The starting design is a 71-residue minibinder modelled against acyl-[acyl-carrier-protein]--UDP-N-acetylglucosamine O-acyltransferase from the spotted fever group. All structures and binding changes here are computed; none is measured in a laboratory.

Target: MSIVIKTLEKNTVVKEIDLYGSNLSNDDIKNLSKIVKLNQISHLNLNSTSLDSEKIKILIEALADNTSLEYLSLNSIALKIEDLRILIDAIKNHPNLSSLALGSSAVGNKGAAIISELFHSKLPLKSLDIGQMNITAEGIDVIANNISSAKLMSLNLGYNNLRNEGVIKLLHALMANQYIIKN

Starting binder: MKEEKIVNLGKKSLRLLRFVDDDGKRVLMIEIKDIDSDDVDLVVYLLPDEEDEADNDEQLEEIEETVRKIN

Folding the sequences together gives this model.
């Protein structure tokens, strides 16, 4: 793993990096951070990498300087709410990021509220995965109230605790907004 | 198992689709598109709450009735 990351530091060709399930050291994350800052990669998959808060903060600092990513996947990395706050603040003005996956981090309704701030940002977000985050029907109110400001094409809310109540709230918001024209 | 309901909302359609994915998990999908277009405006993926003991087969009927009442 470290040899592959170190080799990519001089990259002029590779656009997509898939590190799914990799056990990344602090040095690996520092080297990845350098690659992200080169503004050449378009896709980064870090699903199931089990990053601790120190490694996550190093990554987030690199993301704040990045302008090239179109796809970022951070599923199953056990984000804490504090790290989520920092991440969303760092990416909300990103000029190209259109696909974001943050699923399987138990950040709850508080996390849903933080993520929904992206719906009012300049982020050109089209695809959002927030599955399995312990979001309940109450947390859906925040998403429903703000989704009309977004131009999402895909939303994954699977494996949350929405119940029928949460689904109905979301349906009301979708039927009342720009996705359904009642004219 | 694959179940589908389509509700026409003027120039848009709302498609409610329930199926079992390749991992054996139940998926509820909501799709919004123009009736006369292949382009999809929005897809929302939902799955039943694993802790919900309610009969998931009744979920589609309740949702469909709600959509009809709103429209």
């Amino acid at each position: 793993m470290s040899i592959v990351i170190k080799t990519l530091e001089k990259n002029t060709v590779v656009k997509e990096i898939d590190l799914y399930g990799s056990n990344l050291s602090n040095d690996d994350i520092k080297n990845l951070s350098k690659i992200v800052k080169l503004n050449q990669i378009s896709h980064l998959n870090l699903n199931s990498t089990s990053l601790d808060s120190e490694k996550i903060k190093i990554l987030i600092e690199a993301l704040a300087d990045n302008t090239s990513l179109e796809y970022l996947s951070l599923n199953s990395i056990a984000l804490k709410i504090e790290d989520l706050r920092i991440l969303i603040d760092a990416i909300k003005n990103h000029p190209n990021l259109s696909s974001l996956a943050l699923g399987s981090s138990a950040v709850g309704n508080k996390g849903a509220a933080i993520i929904s701030e992206l719906f009012h940002s300049k982020l050109p977000l089209k695809s959002l995965d927030i599955g399995q985050m312990n979001i309940t029907a109450e947390g859906i109110d925040v998403i429903a109230n703000n989704i009309s400001s977004a131009k999402l094409m895909s939303l994954n809310l699977g494996y949350n605790n929405l119940r029928n109540e949460g689904v109905i709230k979301l349906l009301h918001a979708l039927m009342a907004n720009q996705y359904i024209i009642k004219n | 198992m694959k179940e589908e309901k389509i509700v026409n909302l003027g120039k848009k359609s709302l498609r409610l689709l329930r199926f079992v994915d390749d991992d054996g998990k139940r998926v509820l999908m909501i799709e919004i598109k123009d009736i006369d277009s292949d382009d999809v405006d929005l897809v929302v993926y939902l799955l039943p709450d694993e802790e919900d003991e309610a009969d998931n087969d009744e979920q589609l009927e309740e949702i469909e009735e709600t959509v009809r009442k709103i429209n």

The binder's fourth strand lies alongside a target strand, with Val43 and Tyr45 making backbone hydrogen bonds between the target's Met153 and Gly158. Side chains from the binder's sheet and second helix cover the neighbouring target helix, including Val167, Leu171 and Met175. Below, residues numbered up to 71 are the binder's, and all higher numbers are the target's. Each trial alters the working design, the best so far, which changes only when a variant is predicted to improve on it.

## Trial 1: A54L+I70L

Ala54 has no steady target contact, while Ile70 rests on His172 and Met175. The variant is predicted to bind as well as the working design. Leu70 keeps the same partners and Leu54 only grazes Asn164, so the interface changes little.

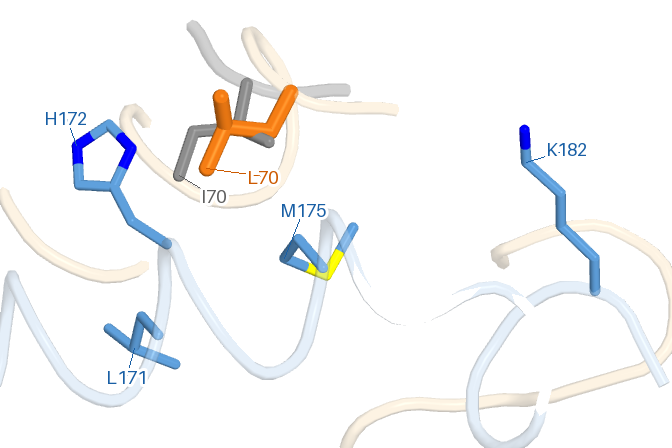
I70L near the target's His172 and Met175, with the old side chain gray, the new one orange and target residues blue. Dashes in these pictures mark polar contacts in a single prediction; only those that persist from model to model count as bonds in the text.

## Trial 2: L28I+V43A+Y45L+N71I

Val43 and Tyr45 pair with the target strand, and Tyr45 also touches Asn156. Leu28 brushes Val167, and Asn71 brushes Met175. Set against the working design, the variant's computed binding is inferior, with no reliable placement. Alanine favors strands less than valine does, which may weaken the pairing, but any of the substitutions could contribute.

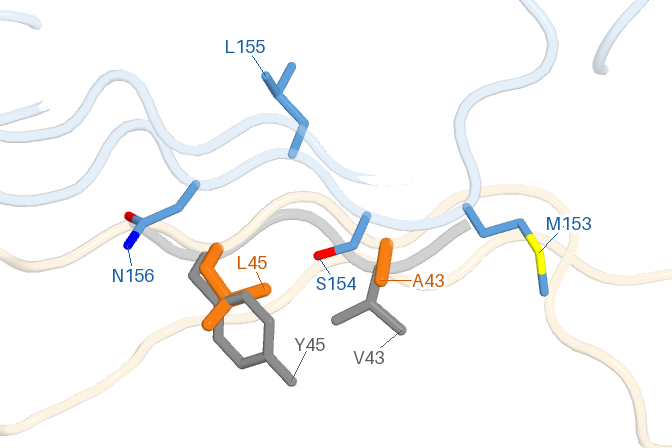
Y45L and V43A beside target residues Met153 to Asn156.

## Trial 3: I30Y+L42V

Ile30 contacts Leu171, and Leu42 nestles among Leu152, Met153, Leu174 and Tyr179. When these substitutions are introduced, predicted binding declines and the pose becomes uncertain. Valine may be too short for this nonpolar patch, or tyrosine too bulky against Leu171.

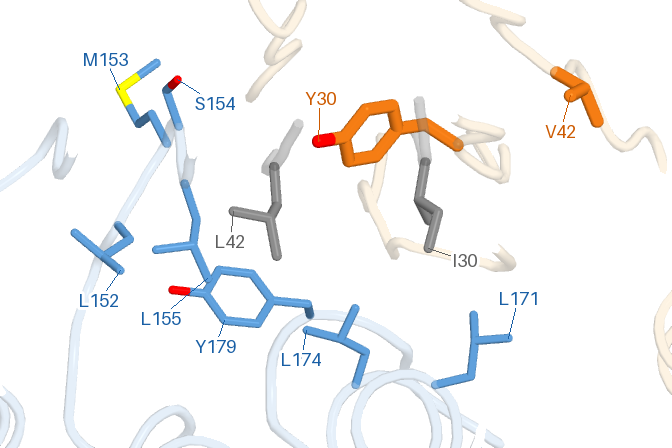
L42V and I30Y, laid onto the earlier design's pose, near target Met153, Leu171 and Leu174.

## Trial 4: V43T+E53D

Val43 bonds through its backbone to Met153 and Leu155; Glu53 has no lasting partner on the target. The predicted effect is probably a wash. Thr43 keeps the bonds, plausibly because threonine shares valine's strand-favoring branched shape, and Asp53 remains unengaged.

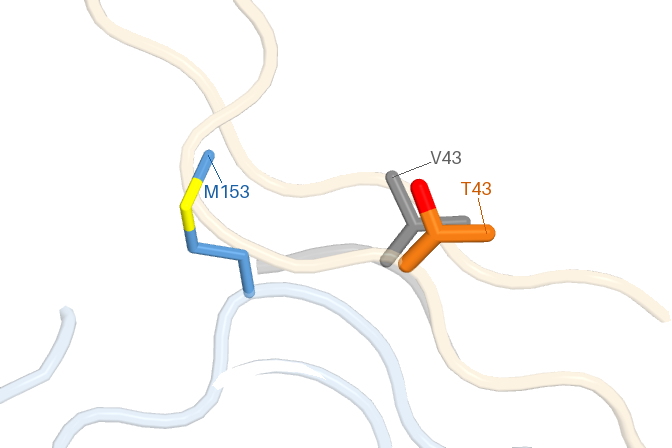
V43T beside the target's Met153.

## Trial 5: V44A+E62V

Val44 lies against Leu155, while Glu62 hydrogen-bonds to Asn164 and touches Ile168. The variant shows poorer predicted binding and no dependable pose. Alanine may leave a hollow beside Leu155, while valine cannot make the side-chain hydrogen bond and suits helices poorly.

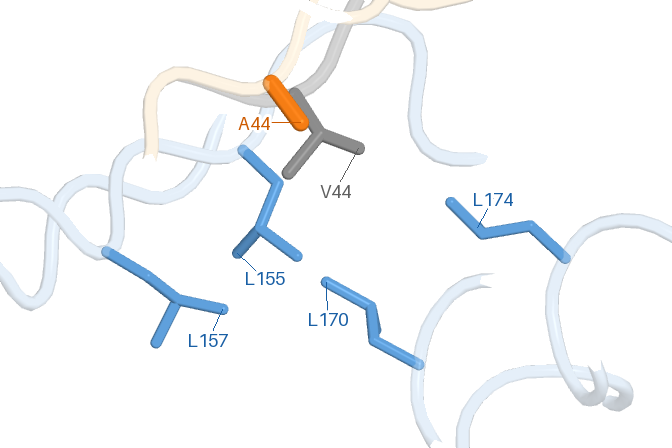
V44A with target Leu155, Leu157, Leu170 and Leu174.

## Trial 6: L42D+V43Y+E62R

Leu42 fills the patch around Met153 and Leu174, Val43 pairs with the target strand, and Glu62 bonds to Asn164. Computationally, the variant compares unfavorably with the working design and cannot be placed with confidence. Burying aspartate's charge among nonpolar groups is a likely cost, though it is not tested alone.

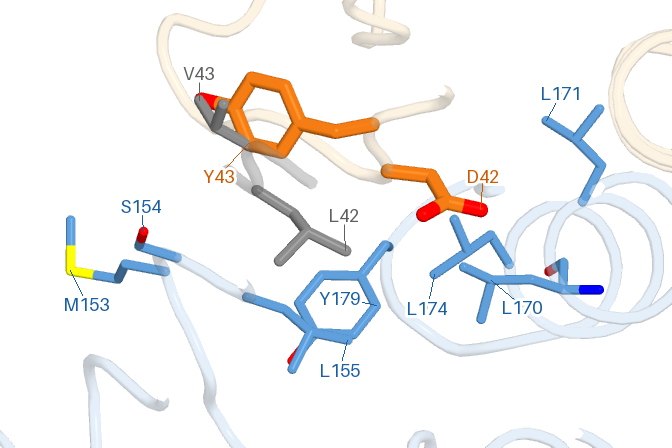
L42D and V43Y, laid onto the earlier design's pose, near target Met153, Leu155 and Leu174.

## Trial 7: V40N+V43K+L47V+V67I

Val40 skims Met153, Val43 pairs with the target strand, Leu47 meets Gly158 and Tyr159, and Val67 meets Leu171 and Met175. The variant is predicted to be a worse binder, with an unresolved pose. Lysine may support the strand less well than valine, but the cause cannot be singled out.

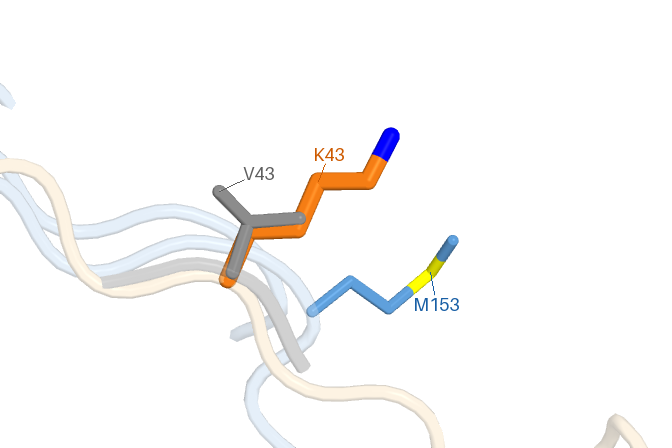
V43K beside the target's Met153.

## Trial 8: L9M+K25P+L42Q+L46F

Leu9 touches Met175 and Ile180, Lys25 touches Tyr159, Leu42 occupies its nonpolar patch, and Leu46 sits on Leu157 and Val167. Against the working design, modelled binding proves inferior, and no convincing complex emerges. Glutamine brings polarity to the patch, and proline may disrupt the binder's third strand; either could be responsible.

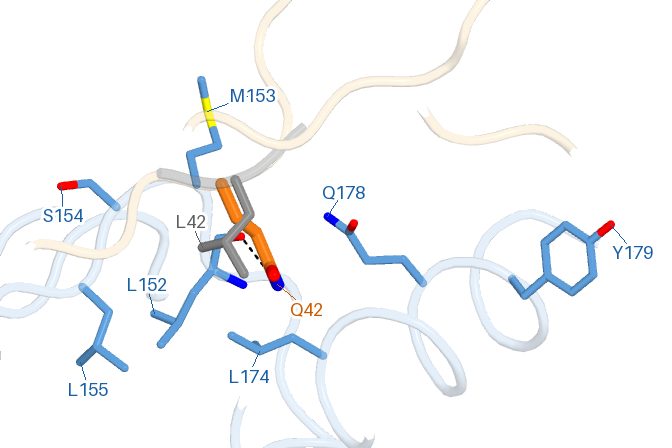
L42Q among target Leu152, Met153, Leu174 and Tyr179.

## Trial 9: I32Y+L46K

Ile32 contacts Leu174, Tyr179 and Ile180, and Leu46 contacts Leu157 and Val167. With these substitutions, predicted binding declines and the binder's position is unsettled. Lysine would put a charge between hydrophobic residues, and tyrosine may crowd its neighbours.

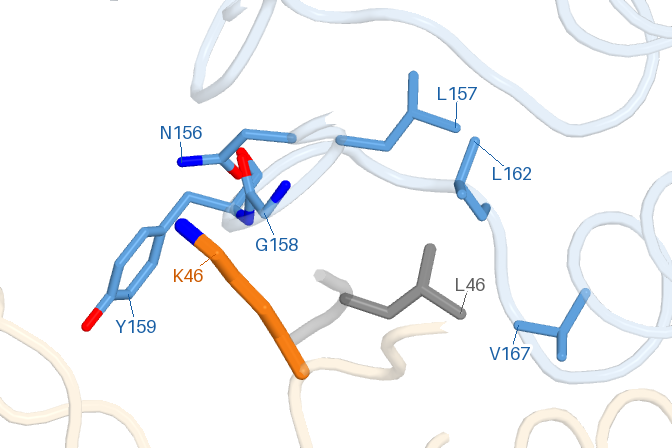
L46K, laid onto the earlier design's pose, near target Leu157, Leu162 and Val167.

## Trial 10: E50Q+D52S

Glu50 lightly touches Tyr159, and Asp52 lightly touches Arg163. The computed verdict is probably no change. Gln50 hydrogen-bonds to Asn134, Asn161 and the backbones of Tyr159 and Asn160, while Ser52 disengages and Leu42 loses Leu174. The new bonds may merely replace bonds to water, or be offset by those losses.

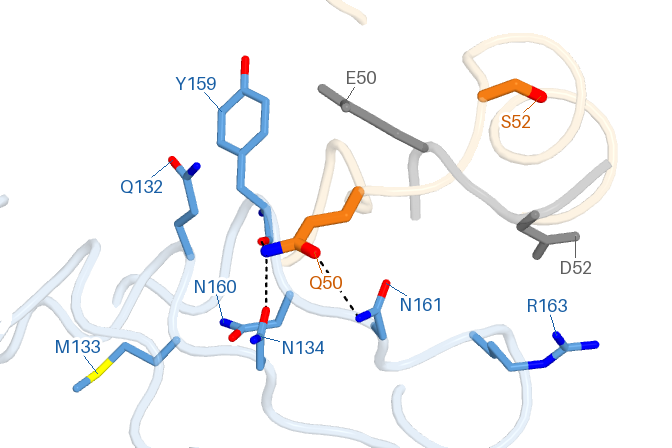
E50Q and D52S near target Asn134, Tyr159, Asn161 and Arg163.

## Trial 11: L14I+L47A+D49T+T66G

Leu14 grazes Leu171 and Met175, Leu47 lies on Gly158 and Tyr159, Asp49 touches Asn161, and Thr66 touches Ile168. The variant shows better predicted binding and becomes the working design, with all four substitutions.

Ala47 gains a backbone hydrogen bond with Tyr159, extending the strand pairing. Thr49 lies along Tyr159 to Asn161 and hydrogen-bonds to Asn161. Ile14 settles on Met175, while Gly66 nearly lets go of Ile168. A closer fit between the loops may explain the gain, though no substitution is isolated.

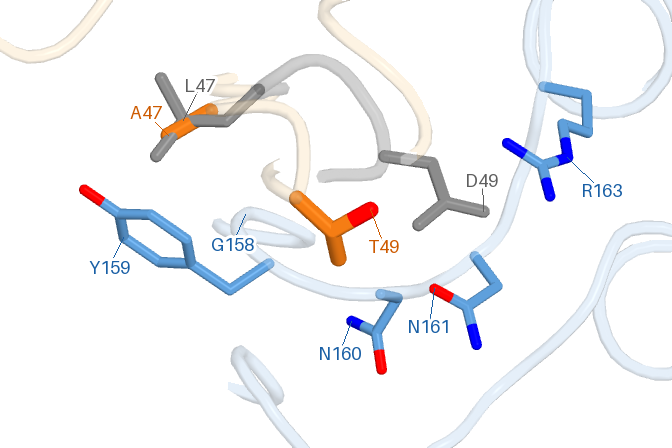
D49T and L47A along target residues Gly158 to Asn161.

## Trial 12: K12Y+L46F+A47L+G66N

Lys12 now touches Met175, Leu46 meets Leu157 and Val167, Ala47 bonds to Tyr159, and Gly66 skims Ile168. In the computation, the variant binds less favorably than the working design.

Tyr12 reaches Ile180 and Ile181, Phe46 adds Leu162, Leu47 regains Gly158, and Asn66 meets Ile168. However, Tyr45 loses its backbone bond to Gly158, and Thr49 leaves Asn160. The added bulk may pry at the end of the paired strands.

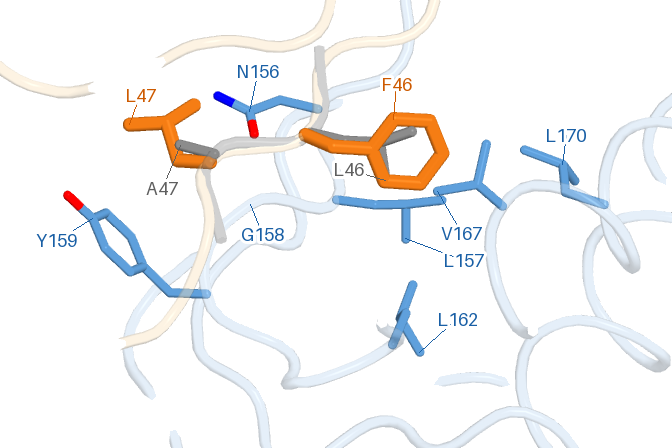
L46F and A47L near target Leu157, Gly158, Tyr159 and Leu162.

## Trial 13: L9V+V43T+E53D

Leu9 rests on Met175, Val43 pairs with Met153 and Leu155, and Glu53 has no steady target contact. The variant is predicted to be as good a binder as the working design. Thr43 preserves the pairing, Asp53 stays free, and Val9 only brushes Met175, suggesting that this contact contributes little.

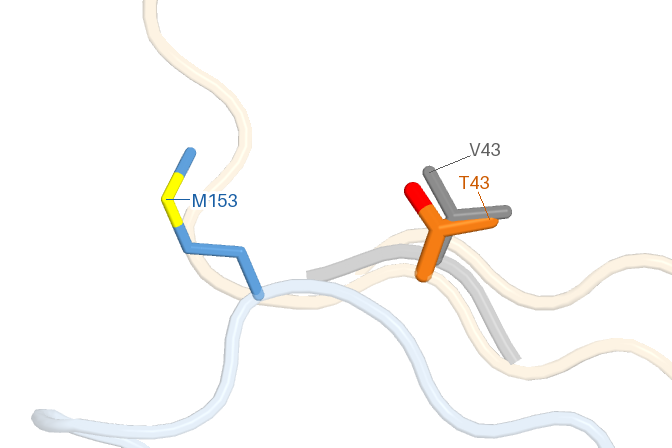
V43T next to the target's Met153.

## Trial 14: V43T+E51N

Val43 pairs with the target strand, and Glu51 forms a salt bridge with Arg163. Computed binding is indistinguishable from the working design's. Thr43 keeps the pairing, but the salt bridge goes, along with Ala47's bond to Tyr159 and some of Thr49's contacts. These loop interactions appear individually dispensable.

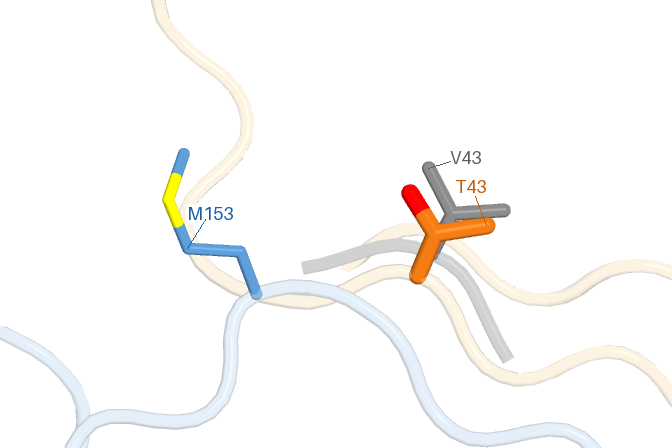
V43T with the target's Met153.

## Trial 15: V43T+V44I

Val43 bonds to the backbone of Met153 and Leu155, and Val44 leans on Leu155. When both are replaced, predicted binding improves, and the pair is carried forward.

Thr43 keeps the same bonds, Ile44 reaches Leu170 on the target helix, and Ile32 gains Met175. Since the earlier variants carrying V43T show no change, V44I is the likelier source. Its extra carbon probably fills space between the target's strand and helix.

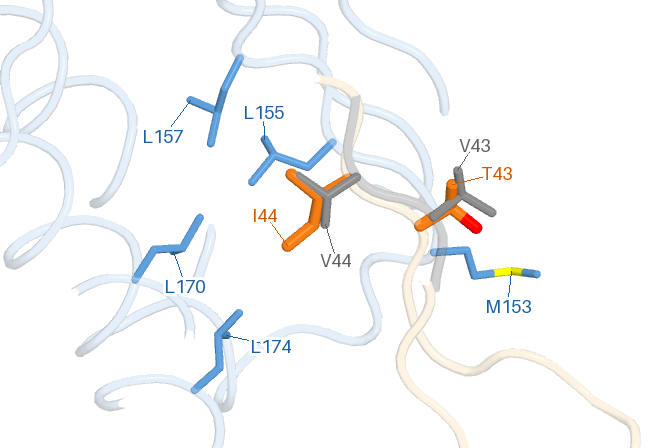
V43T and V44I with target Met153, Leu155 and Leu170.

## Trial 16: I32T+L42D+T49D

Ile32 contacts Leu174 and Met175, Leu42 contacts Met153, Ser154 and Leu174, and Thr49 contacts Tyr159 and Asn160. The prediction is a large impairment, with no trustworthy pose. The starting design accommodates Asp49, so suspicion falls mainly on the two polar replacements facing Leu174.

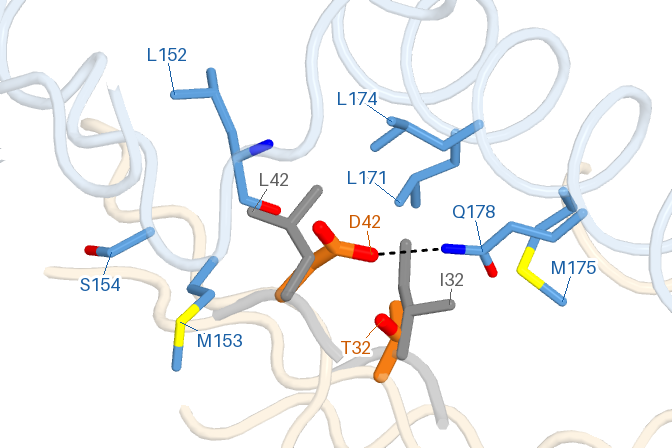
L42D and I32T near target Met153, Leu174 and Met175.

## Trial 17: I14Y+Y45F+E62Y

Ile14 touches Met175, and Tyr45 pairs with the target strand while contacting Asn156. Glu62 bonds to Asn164 but lies near the like-charged Glu165. The variant shows better predicted binding, and all three substitutions enter the working design.

Tyr14 spans Leu171 and Met175, while Phe45 keeps the pairing and also lies against Gly158. Tyr62 gives up the hydrogen bond but covers Asn164 and Ile168. Broader coverage of the helix and relief of charge repulsion could both contribute.

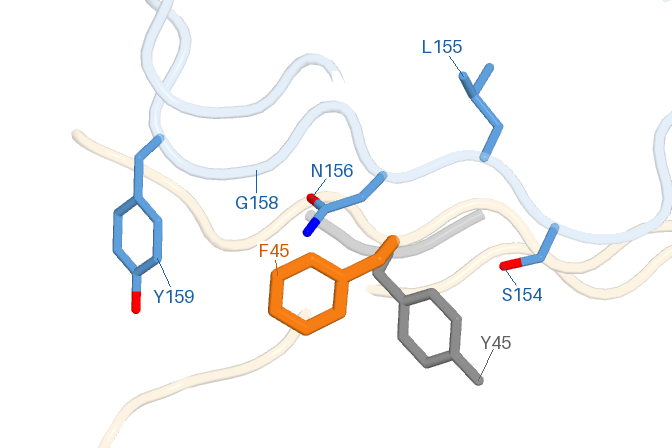
Y45F beside target Leu155, Asn156 and Gly158.

## Trial 18: L46W+A47L

Leu46 fits against Leu157, Val167 and Leu170, and Ala47 bonds to the backbone of Tyr159. Computationally, the variant binds far less favorably than the working design.

Trp46 reaches Leu162 but loses Leu170, Leu47 adds contact with Gly158 and Tyr159, and Glu50's salt bridge to Arg163 disappears. As in trial 12, a ring at position 46 may be too large, although both trials also carry A47L.

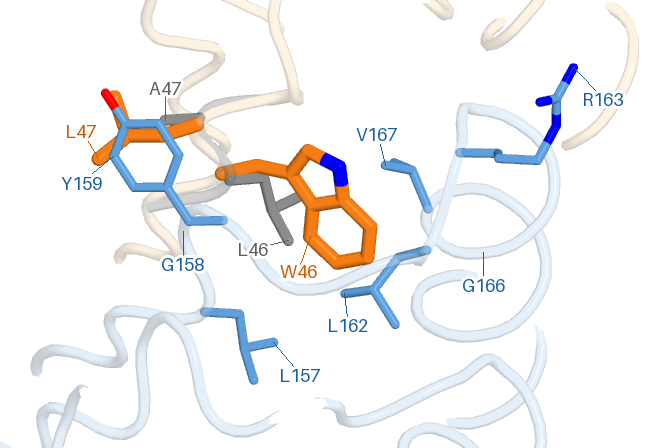
L46W and A47L near target Leu157, Tyr159, Leu162 and Val167.

## What the target wants

The best design is that of trial 17. Relative to the start it carries L14Y+V43T+V44I+Y45F+L47A+D49T+E62Y+T66G, and it is predicted to bind far better, with a confidently modelled interface.

Final binder: MKEEKIVNLGKKSYRLLRFVDDDGKRVLMIEIKDIDSDDVDLTIFLAPTEEDEADNDEQLEYIEEGVRKIN

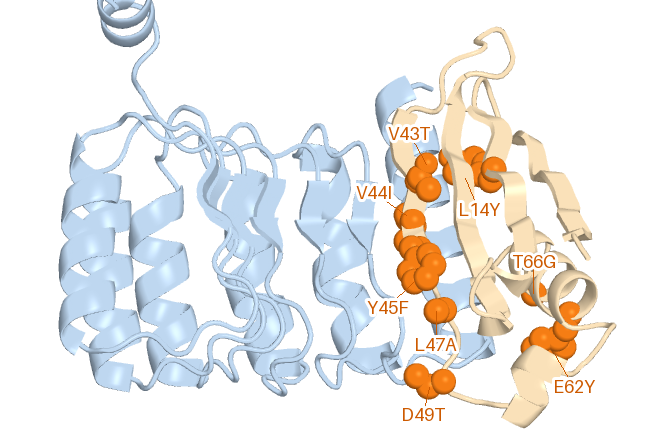
The final complex, with the target pale blue, the binder pale orange and side chains that differ from the start as orange spheres.

The predictions favor a binder strand paired along the target's Met153 to Tyr159. Valine or threonine serves at position 43, an aromatic residue at 45, and alanine at 47. The side chains between them supply a nonpolar fit: leucine at 42 near Met153, isoleucine at 44 reaching Leu170, and leucine at 46 against Leu157 and Val167.

On the target helix, the predictions favor hydrophobic cover for Ile168, Leu171 and Met175, supplied by Tyr14, Ile30, Tyr62, Ile63 and Val67. At the rim, Gln59 bonds to Asn164, and Glu50, Asp52 and Glu53 form salt bridges with Arg163, though changing such polar contacts shows little effect by itself.

The predictions disfavor variants with polar or smaller residues at 42, alanine at 44, a charge or ring at 46, or threonine or tyrosine at 32. Each of these comes with other substitutions, so the individual preferences remain inferences.